Student: The target is an NTP pyrophosphohydrolase MazG-like domain-containing protein from Archaeoglobus: MDYSQLAEKFIKEMYAKYMKRVNKPGNTPQPWYDFPREQLLSRLFEEIEELRGAVDKGDDENLKDELLDVANFCMYLWGKLTYLG

The starting binder is an antibody Fv: VH: EVQLQESGPSLVKPSQTLSLTCSVTGDSMLLSPWSWIRKFPGNKLEYMGYIIGERVTVYHPSLKSRISITRDTSKNQYYLQLNSVTTEDTATYYCARGSSGYWGQGTSVTVSS VL: DIVLTQSPATLSVTPGDSVSLSCRASQSVDEYLHWYQQKSHESPRLLIKYADKLVSGIPSRFSGSGSGTDFTLSINSVETEDFGMYFCQQRYALISTFGGGTKLEIK

Computed backbone of the complex, before any changes:
Amino acid sequence: MDYSQLAEKFIKEMYAKYMKRVNKPGNTPQPWYDFPREQLLSRLFEEIEELRGAVDKGDDENLKDELLDVANFCMYLWGKLTYLG
Amino acid sequence: EVQLQESGPSLVKPSQTLSLTCSVTGDSMLLSPWSWIRKFPGNKLEYMGYIIGERVTVYHPSLKSRISITRDTSKNQYYLQLNSVTTEDTATYYCARGSSGYWGQGTSVTVSS
Amino acid sequence: DIVLTQSPATLSVTPGDSVSLSCRASQSVDEYLHWYQQKSHESPRLLIKYADKLVSGIPSRFSGSGSGTDFTLSINSVETEDFGMYFCQQRYALISTFGGGTKLEIK
Repeated sequence: MDYSQLAEKFIKEMYAKYMKRVNKPGNTPQPWYDFPREQLLSRLFEEIEELRGAVDKGDDENLKDELLDVANFCMYLWGKLTYLG
Repeated sequence: EVQLQESGPSLVKPSQTLSLTCSVTGDSMLLSPWSWIRKFPGNKLEYMGYIIGERVTVYHPSLKSRISITRDTSKNQYYLQLNSVTTEDTATYYCARGSSGYWGQGTSVTVSS
Repeated sequence: DIVLTQSPATLSVTPGDSVSLSCRASQSVDEYLHWYQQKSHESPRLLIKYADKLVSGIPSRFSGSGSGTDFTLSINSVETEDFGMYFCQQRYALISTFGGGTKLEIK
């Protein structure tokens, strides 16, 4: 498996996680537009707290899940800084 | 294990600056939102604001003109300054880490002449 | 500010009763709703995070449900140590807010 193949698989998992939030009642689907950069940053670090918890418990399934949340918030923040100011 | 402890004066006169310290042990990585929260008489909780790293601060709009949250990385501490206090600022003050459930014990502050 | 309205304000029960506490948000907070217990002279204790995730070390008689604007904390068979204040908190907005609390007291 090369870099491109791994990245494609990871992006698909990130998107699946994003879509679960979009499909919930009352959810706002575009965090990179809808939240100021400070809120995206705060949320990112809260997901890192969850990640640390999963590492401490040796819970690899939850660790994989939290990595997707961290990655999505990285992408939202990067997207905001890159395209929206 | 992560522990937070508030320290500072228990009595402050109106118009003075309230200064509190949160000492953190068991966590040297300060990537989380490090918060100040207060509980008024009558059990009303107010989220005052937070700091991420050295420079990213977010404050409650009603406090924005007189609040400052800062950090000293060498001491593993972060601070609250609340200027121009009135009797309405009498509360129990807590420091807390993000959404992780780590809160200090609280410190009671009375603003009185 | 996102206003969280907790009801009832006070709930008087006998140990062994099952209860539900309501928290309603003035706008959607997605799943970013947390529940705390606070007993007299103690700091708040996190019970439920992200609407329905039980915090490690919290008894399984506590559970949470809801998303968006309507949230419920349930306590199945209240024990004597459960009496105290219960607060909801939203961490969806830039500035977090708390509900006014529900007091759980012995009948």

Where do they meet?

Tutor: Mainly along a target helix bearing hydrophobic Leu41 and Phe45 and acidic Glu46, Glu49 and Glu50. VL also reaches Arg21 and the loop from Lys24 to Thr28. Numbering is sequential along each chain; binder residues carry VH or VL, and the rest are the target's. All structures and binding changes are computed predictions, not measurements.

Student: What does VH Ser32 to Ala do in CDR-H1?

Tutor: Predicted affinity is about unchanged, so the starting sequence remains the working design. Serine hydrogen-bonds to Glu49, whereas alanine only grazes Phe45 and Glu49, suggesting that this bond contributes little.

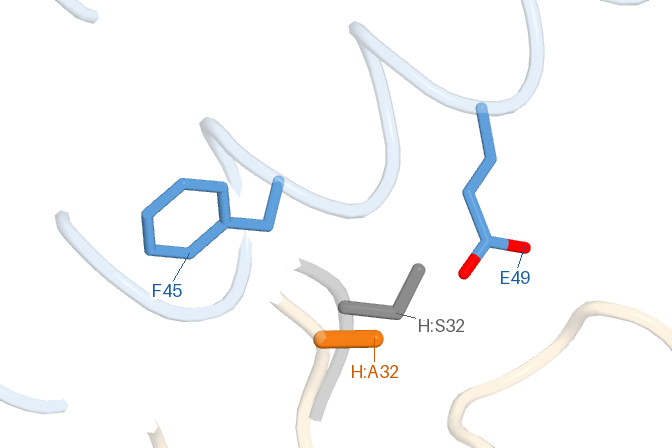
VH Ser32 to Ala near Phe45 and Glu49, with the old side chain gray, the new orange and target residues blue. The close-ups each come from a single predicted structure, whose polar contacts are dashed; only those that persist from model to model count as bonds in the text.

Student: And VL Tyr92 to Lys, in CDR-L3?

Tutor: It ranks higher and becomes the working design. Lysine keeps tyrosine's hydrogen bond to Thr28, packing on Phe35 and backbone bond to Gln39, but not the backbone bond to Arg43. The gain may arise elsewhere, as VH Ser32 now bonds to Arg52 and VH Ser99 to Glu50.

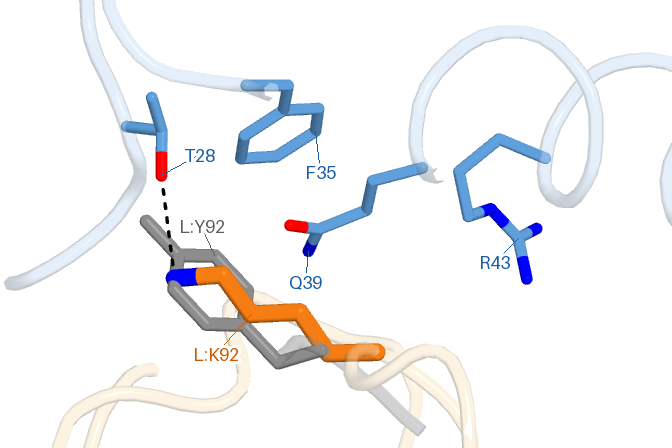
VL Tyr92 to Lys beside Thr28, Phe35, Gln39 and Arg43.

Student: What about VL Ser28 to Tyr with VL Ser56 to Arg?

Tutor: Predicted affinity falls. In CDR-L1, tyrosine replaces a hydrogen bond to the Gly26 backbone with packing. In CDR-L2, arginine brings positive charge against Lys57, which serine hardly reaches. Either could be responsible.

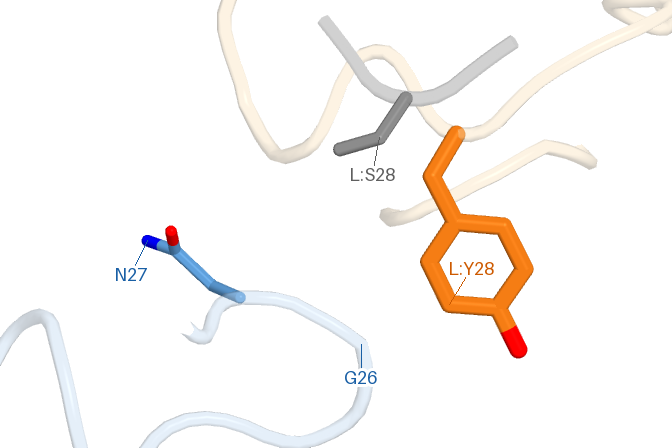
VL Ser28 to Tyr beside Gly26 and Asn27.

Student: VH Pro33 to Ile with VH Val56 to Phe?

Tutor: The modelled interaction gets stronger, and both are kept. Proline only brushes Glu46, while isoleucine rests against Phe45 and Glu46. In CDR-H2, phenylalanine reaches Glu38 and Leu41, where valine has no steady contact. Better coverage of the hydrophobic patch probably helps, though neither mutation is isolated.

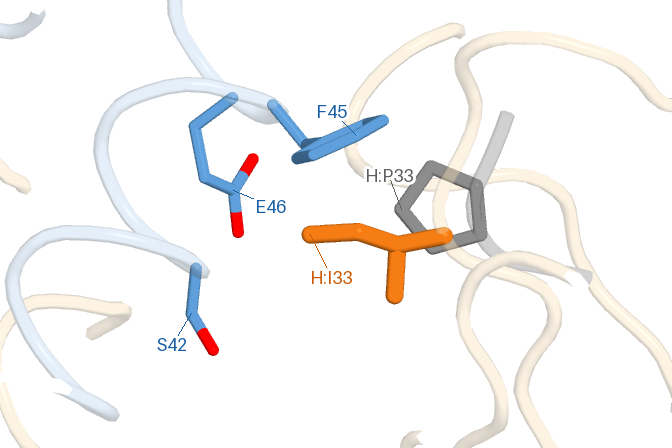
VH Pro33 to Ile near Ser42, Phe45 and Glu46.

Student: How does VL Asp30 to Thr fare in CDR-L1?

Tutor: It is predicted to bind far worse. Aspartate nestles against Asn27 and Thr28, hydrogen-bonding to the latter's backbone and side chain. Threonine has no lasting hold on this loop.

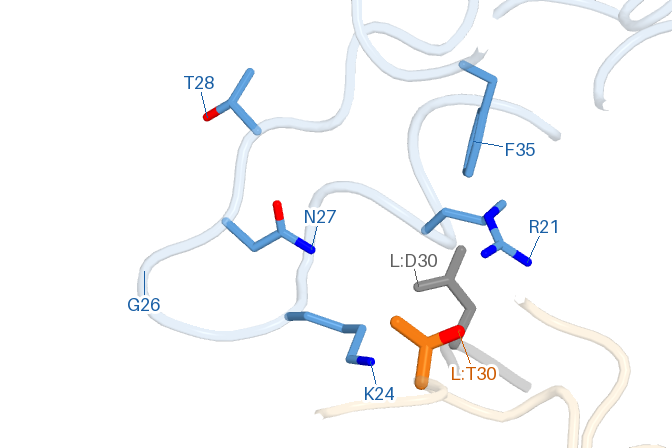
VL Asp30 to Thr near Arg21, Asn27 and Thr28.

Student: And VL Asp30 to Ser?

Tutor: Predicted affinity falls sharply. Serine still touches Asn27, but the Thr28 bonds vanish, including the one from VL Lys92. A hydroxyl apparently cannot replace the carboxylate, whose oxygens can accept several hydrogen bonds.

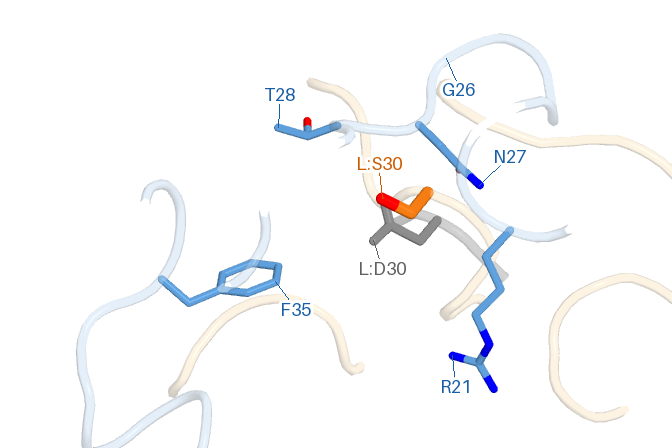
VL Asp30 to Ser beside Asn27 and Thr28.

Student: VH Leu31 to Trp with VH Ser100 to Arg?

Tutor: This variant ranks lower. Tryptophan packs against Phe45, which leucine only skims, and bonds through its backbone to Arg52. In CDR-H3, arginine keeps serine's Glu49 contact and adds salt bridges to Glu49 and Asp56. These gains don't explain the result, though VL Tyr50 and VL Arg91 lose bonds to Arg43.

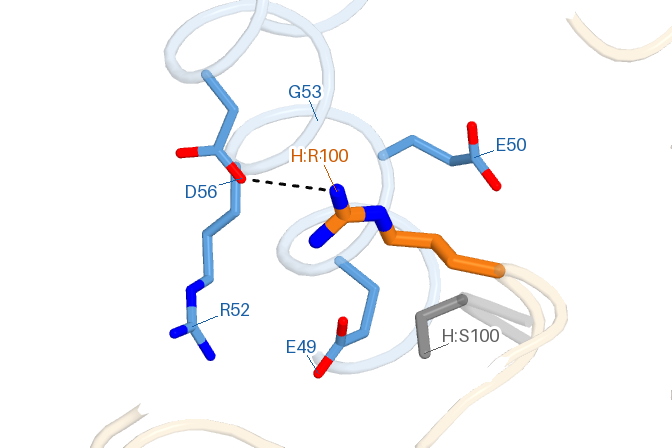
VH Ser100 to Arg near Glu49, Gly53 and Asp56.

Student: What of VH Ser32 to Val with VH Ser100 to Phe?

Tutor: The modelled interaction gets much weaker. Valine gives up serine's hydrogen bonds to Glu49 and Arg52. Phenylalanine lies against Glu46 instead of Glu49, and VH Ile33 loses its Glu46 contact. This charged stretch may suit the added hydrophobic bulk poorly.

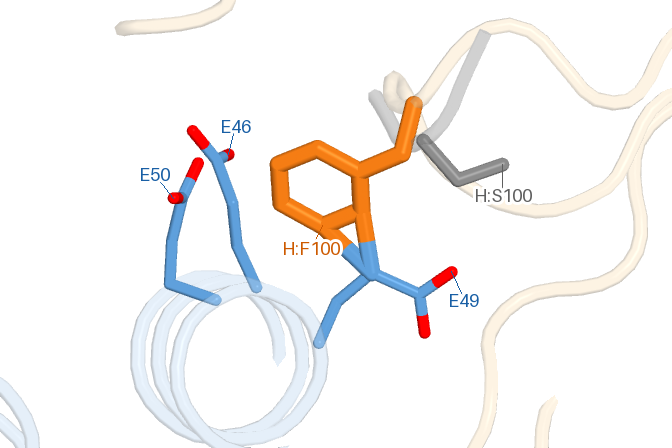
VH Ser100 to Phe among Glu46, Glu49 and Glu50.

Student: VH Phe56 back to Val, with VL Glu31 to Asp?

Tutor: Together they are predicted to weaken binding. Valine retains Leu41 but loses Glu38. In CDR-L1, aspartate keeps the Arg21 salt bridge and adds one to Lys24, yet no longer packs against Arg21. Shortening either side chain may cost useful packing.

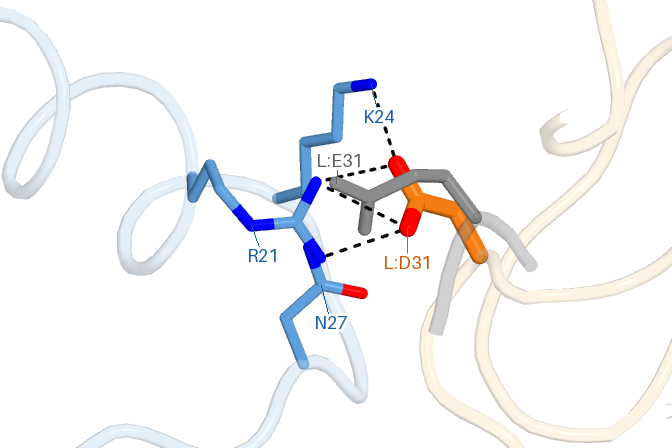
VL Glu31 to Asp near Arg21, Lys24 and Asn27.

Student: Suppose VL Glu31 to Asp comes with VH Ser100 to Asp?

Tutor: That ranks far lower. VH Asp100 puts negative charge beside Glu49, which loses its links to VH Ser32 and VH Arg97. Repulsion is plausible, but VL Asp31 also trades the Arg21 salt bridge for one to Lys24.

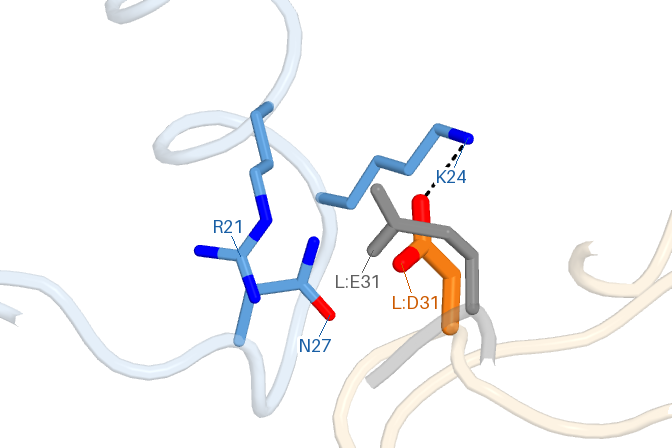
VL Glu31 to Asp with Arg21, Lys24 and Asn27.

Student: VH Arg97 to Gly with VL Asp30 to Phe?

Tutor: Predicted affinity falls steeply. Glycine removes a CDR-H3 salt bridge to Glu49, along with a like-charge contact with Arg52. Phenylalanine lies against Asn27, Pro29, Asp34 and Phe35 but forfeits the Thr28 bonds. The new packing seems a poor exchange for those polar contacts.

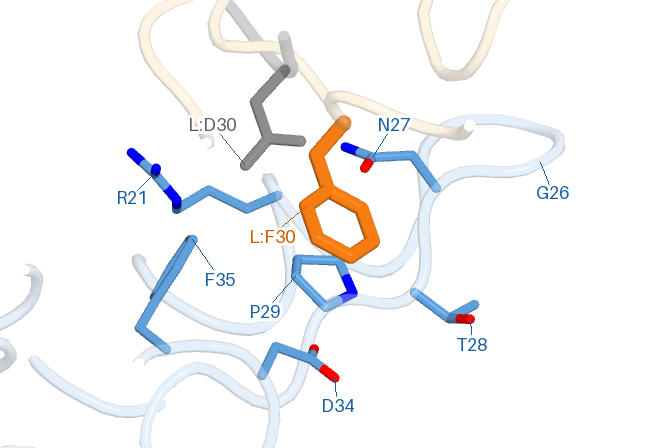
VL Asp30 to Phe near Asn27, Pro29, Asp34 and Phe35.

Student: How about VH Ser100 to Thr with VL Tyr50 to Arg?

Tutor: It is predicted to bind worse. Threonine loses serine's contact with Glu49. In CDR-L2, arginine stays against Glu50 and forms a salt bridge to Glu66, but lacks tyrosine's hydrogen bonds to Arg43 and Glu50. Either loss could outweigh the new bridge.

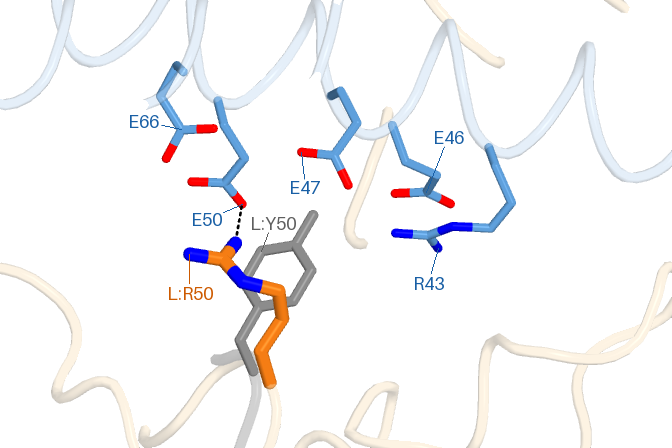
VL Tyr50 to Arg near Arg43, Glu50 and Glu66.

Student: VH Ser32 to Ala, now with VH Ile52 to Phe?

Tutor: Predicted affinity rises, and both enter the working design. Alanine exchanges bonds to Glu49 and Arg52 for packing on Glu49, while phenylalanine in CDR-H2 meets Phe45, as isoleucine does. Nearby, VH Leu31 settles against Ile48 and Arg52, and the VH Ile33 backbone bonds to Glu49. Alanine alone is neutral in the starting design, so the aromatic pairing may matter, but the different background leaves that uncertain.

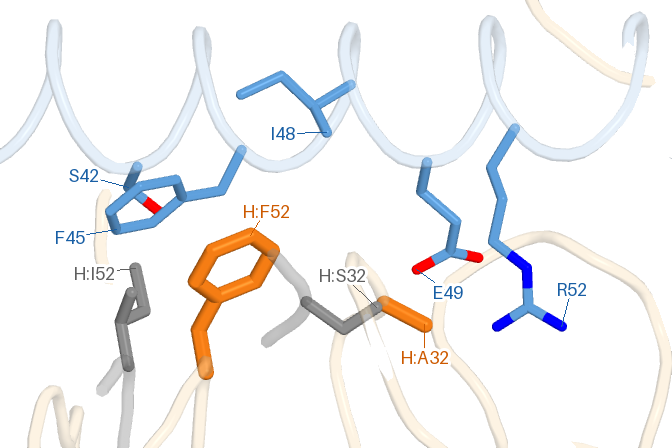
VH Ser32 to Ala and VH Ile52 to Phe near Phe45, Glu49 and Arg52.

Student: VL Asp30 to Val with VL Glu31 to Asp?

Tutor: The pair is predicted to weaken binding greatly. Valine touches Lys24 and Asn27, but loses the Thr28 bonds and the Arg21 salt bridge that VL Asp30 makes in this working design. VL Asp31 bridges Arg21 and Lys24 but drops glutamate's bond to Asn27.

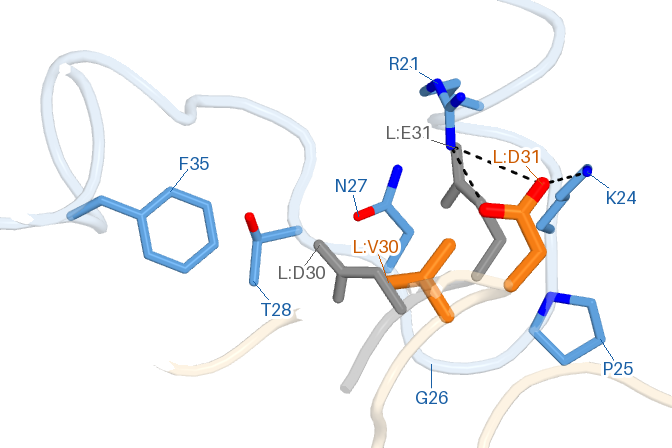
VL Asp30 to Val and VL Glu31 to Asp near Arg21, Lys24, Asn27 and Thr28.

Student: What does VH Leu31 to His do?

Tutor: The modelled interaction gets weaker. Leucine fits against Ile48 and Arg52, whereas the more polar histidine only grazes them and Glu49. Lost nonpolar packing is a likely cause.

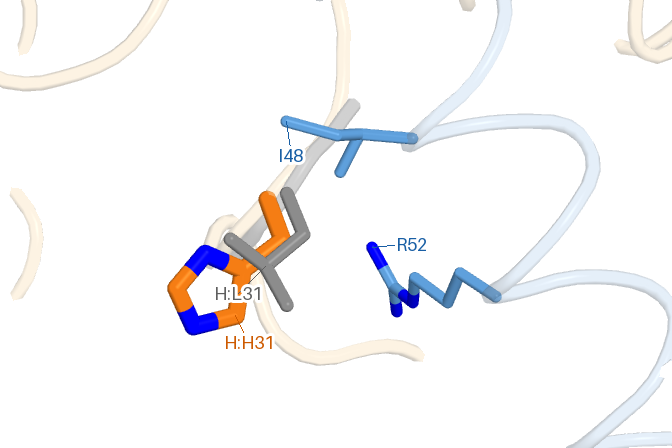
VH Leu31 to His beside Ile48 and Arg52.

Student: And VL Asp30 to Leu?

Tutor: It ranks lower. Leucine roughly shares aspartate's shape, yet keeps no steady contact with Arg21, Asn27 or Thr28. Again, the carboxylate appears to matter.

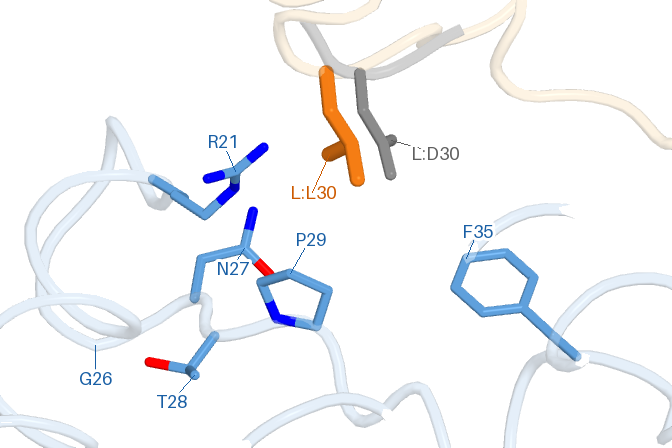
VL Asp30 to Leu near Arg21, Asn27 and Thr28.

Student: VL Tyr32 to Arg, in the same loop?

Tutor: Predicted affinity falls a long way. Tyrosine hydrogen-bonds to Arg21 and leans on Arg43. Arginine gains a salt bridge to Glu46 but sits close to both positive residues, and VL Asp30 loses its Thr28 bonds. Repulsion probably unsettles this network.

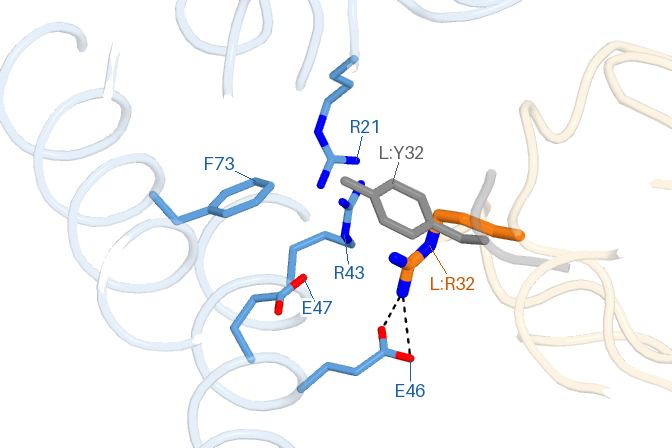
VL Tyr32 to Arg among Arg21, Arg43 and Glu46.

Student: What about VH Ala32 to Leu with VL Leu94 to Tyr?

Tutor: This variant is predicted to bind worse. VH Leu32 keeps alanine's Glu49 contact and also reaches Arg52, but VH Leu31 loses Arg52 and VH Ile33 loses its backbone bond to Glu49. In CDR-L3, tyrosine rests against Glu38, just as leucine does. The larger VH side chain may displace its neighbours, though neither mutation is isolated.

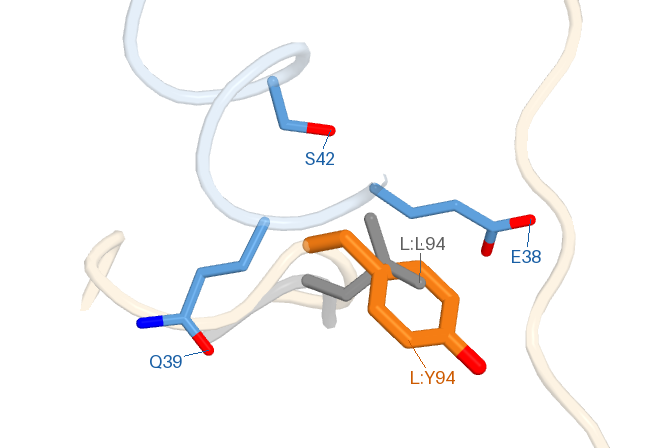
VL Leu94 to Tyr near Glu38, Gln39 and Ser42.

Student: Which design ranks highest overall?

Tutor: The one combining VH Ser32 to Ala, VH Pro33 to Ile, VH Ile52 to Phe, VH Val56 to Phe and VL Tyr92 to Lys. Its interface is confidently modelled, and it is predicted to bind far better than the start: VH: EVQLQESGPSLVKPSQTLSLTCSVTGDSMLLAIWSWIRKFPGNKLEYMGYIFGERFTVYHPSLKSRISITRDTSKNQYYLQLNSVTTEDTATYYCARGSSGYWGQGTSVTVSS VL: DIVLTQSPATLSVTPGDSVSLSCRASQSVDEYLHWYQQKSHESPRLLIKYADKLVSGIPSRFSGSGSGTDFTLSINSVETEDFGMYFCQQRKALISTFGGGTKLEIK

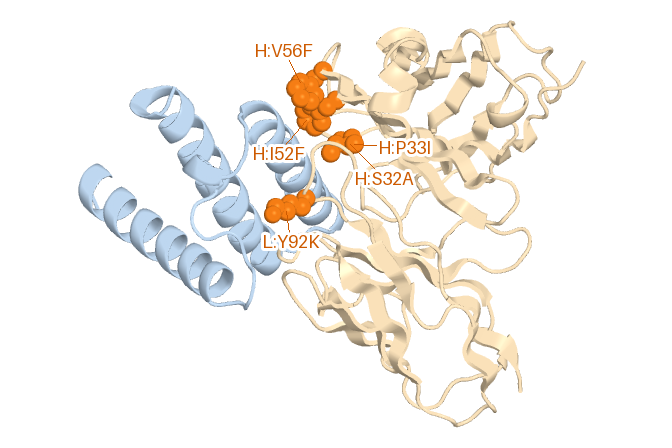
The final complex, with the target pale blue, the binder pale orange and mutated side chains as orange spheres.

Student: So what does this target want from a binder?

Tutor: In VH, the predictions favor hydrophobic coverage of Leu41, Phe45 and Ile48, supplied by VH Leu31, VH Ile33, VH Phe52 and VH Phe56, with small residues at VH positions 32 and 100. Much of that evidence comes from paired mutations.

In VL, they favor precise polar contacts: above all VL Asp30 at Thr28, with VL Glu31 and VL Tyr32 at Arg21, VL Lys92 at Thr28 and Phe35, and VL Tyr50 at Glu50. They argue against removing the VL Asp30 carboxylate, placing positive charge between Arg21 and Arg43, or, less certainly, putting negative charge beside Glu49. A new salt bridge is no guarantee of higher predicted affinity when existing hydrogen bonds or packing are lost.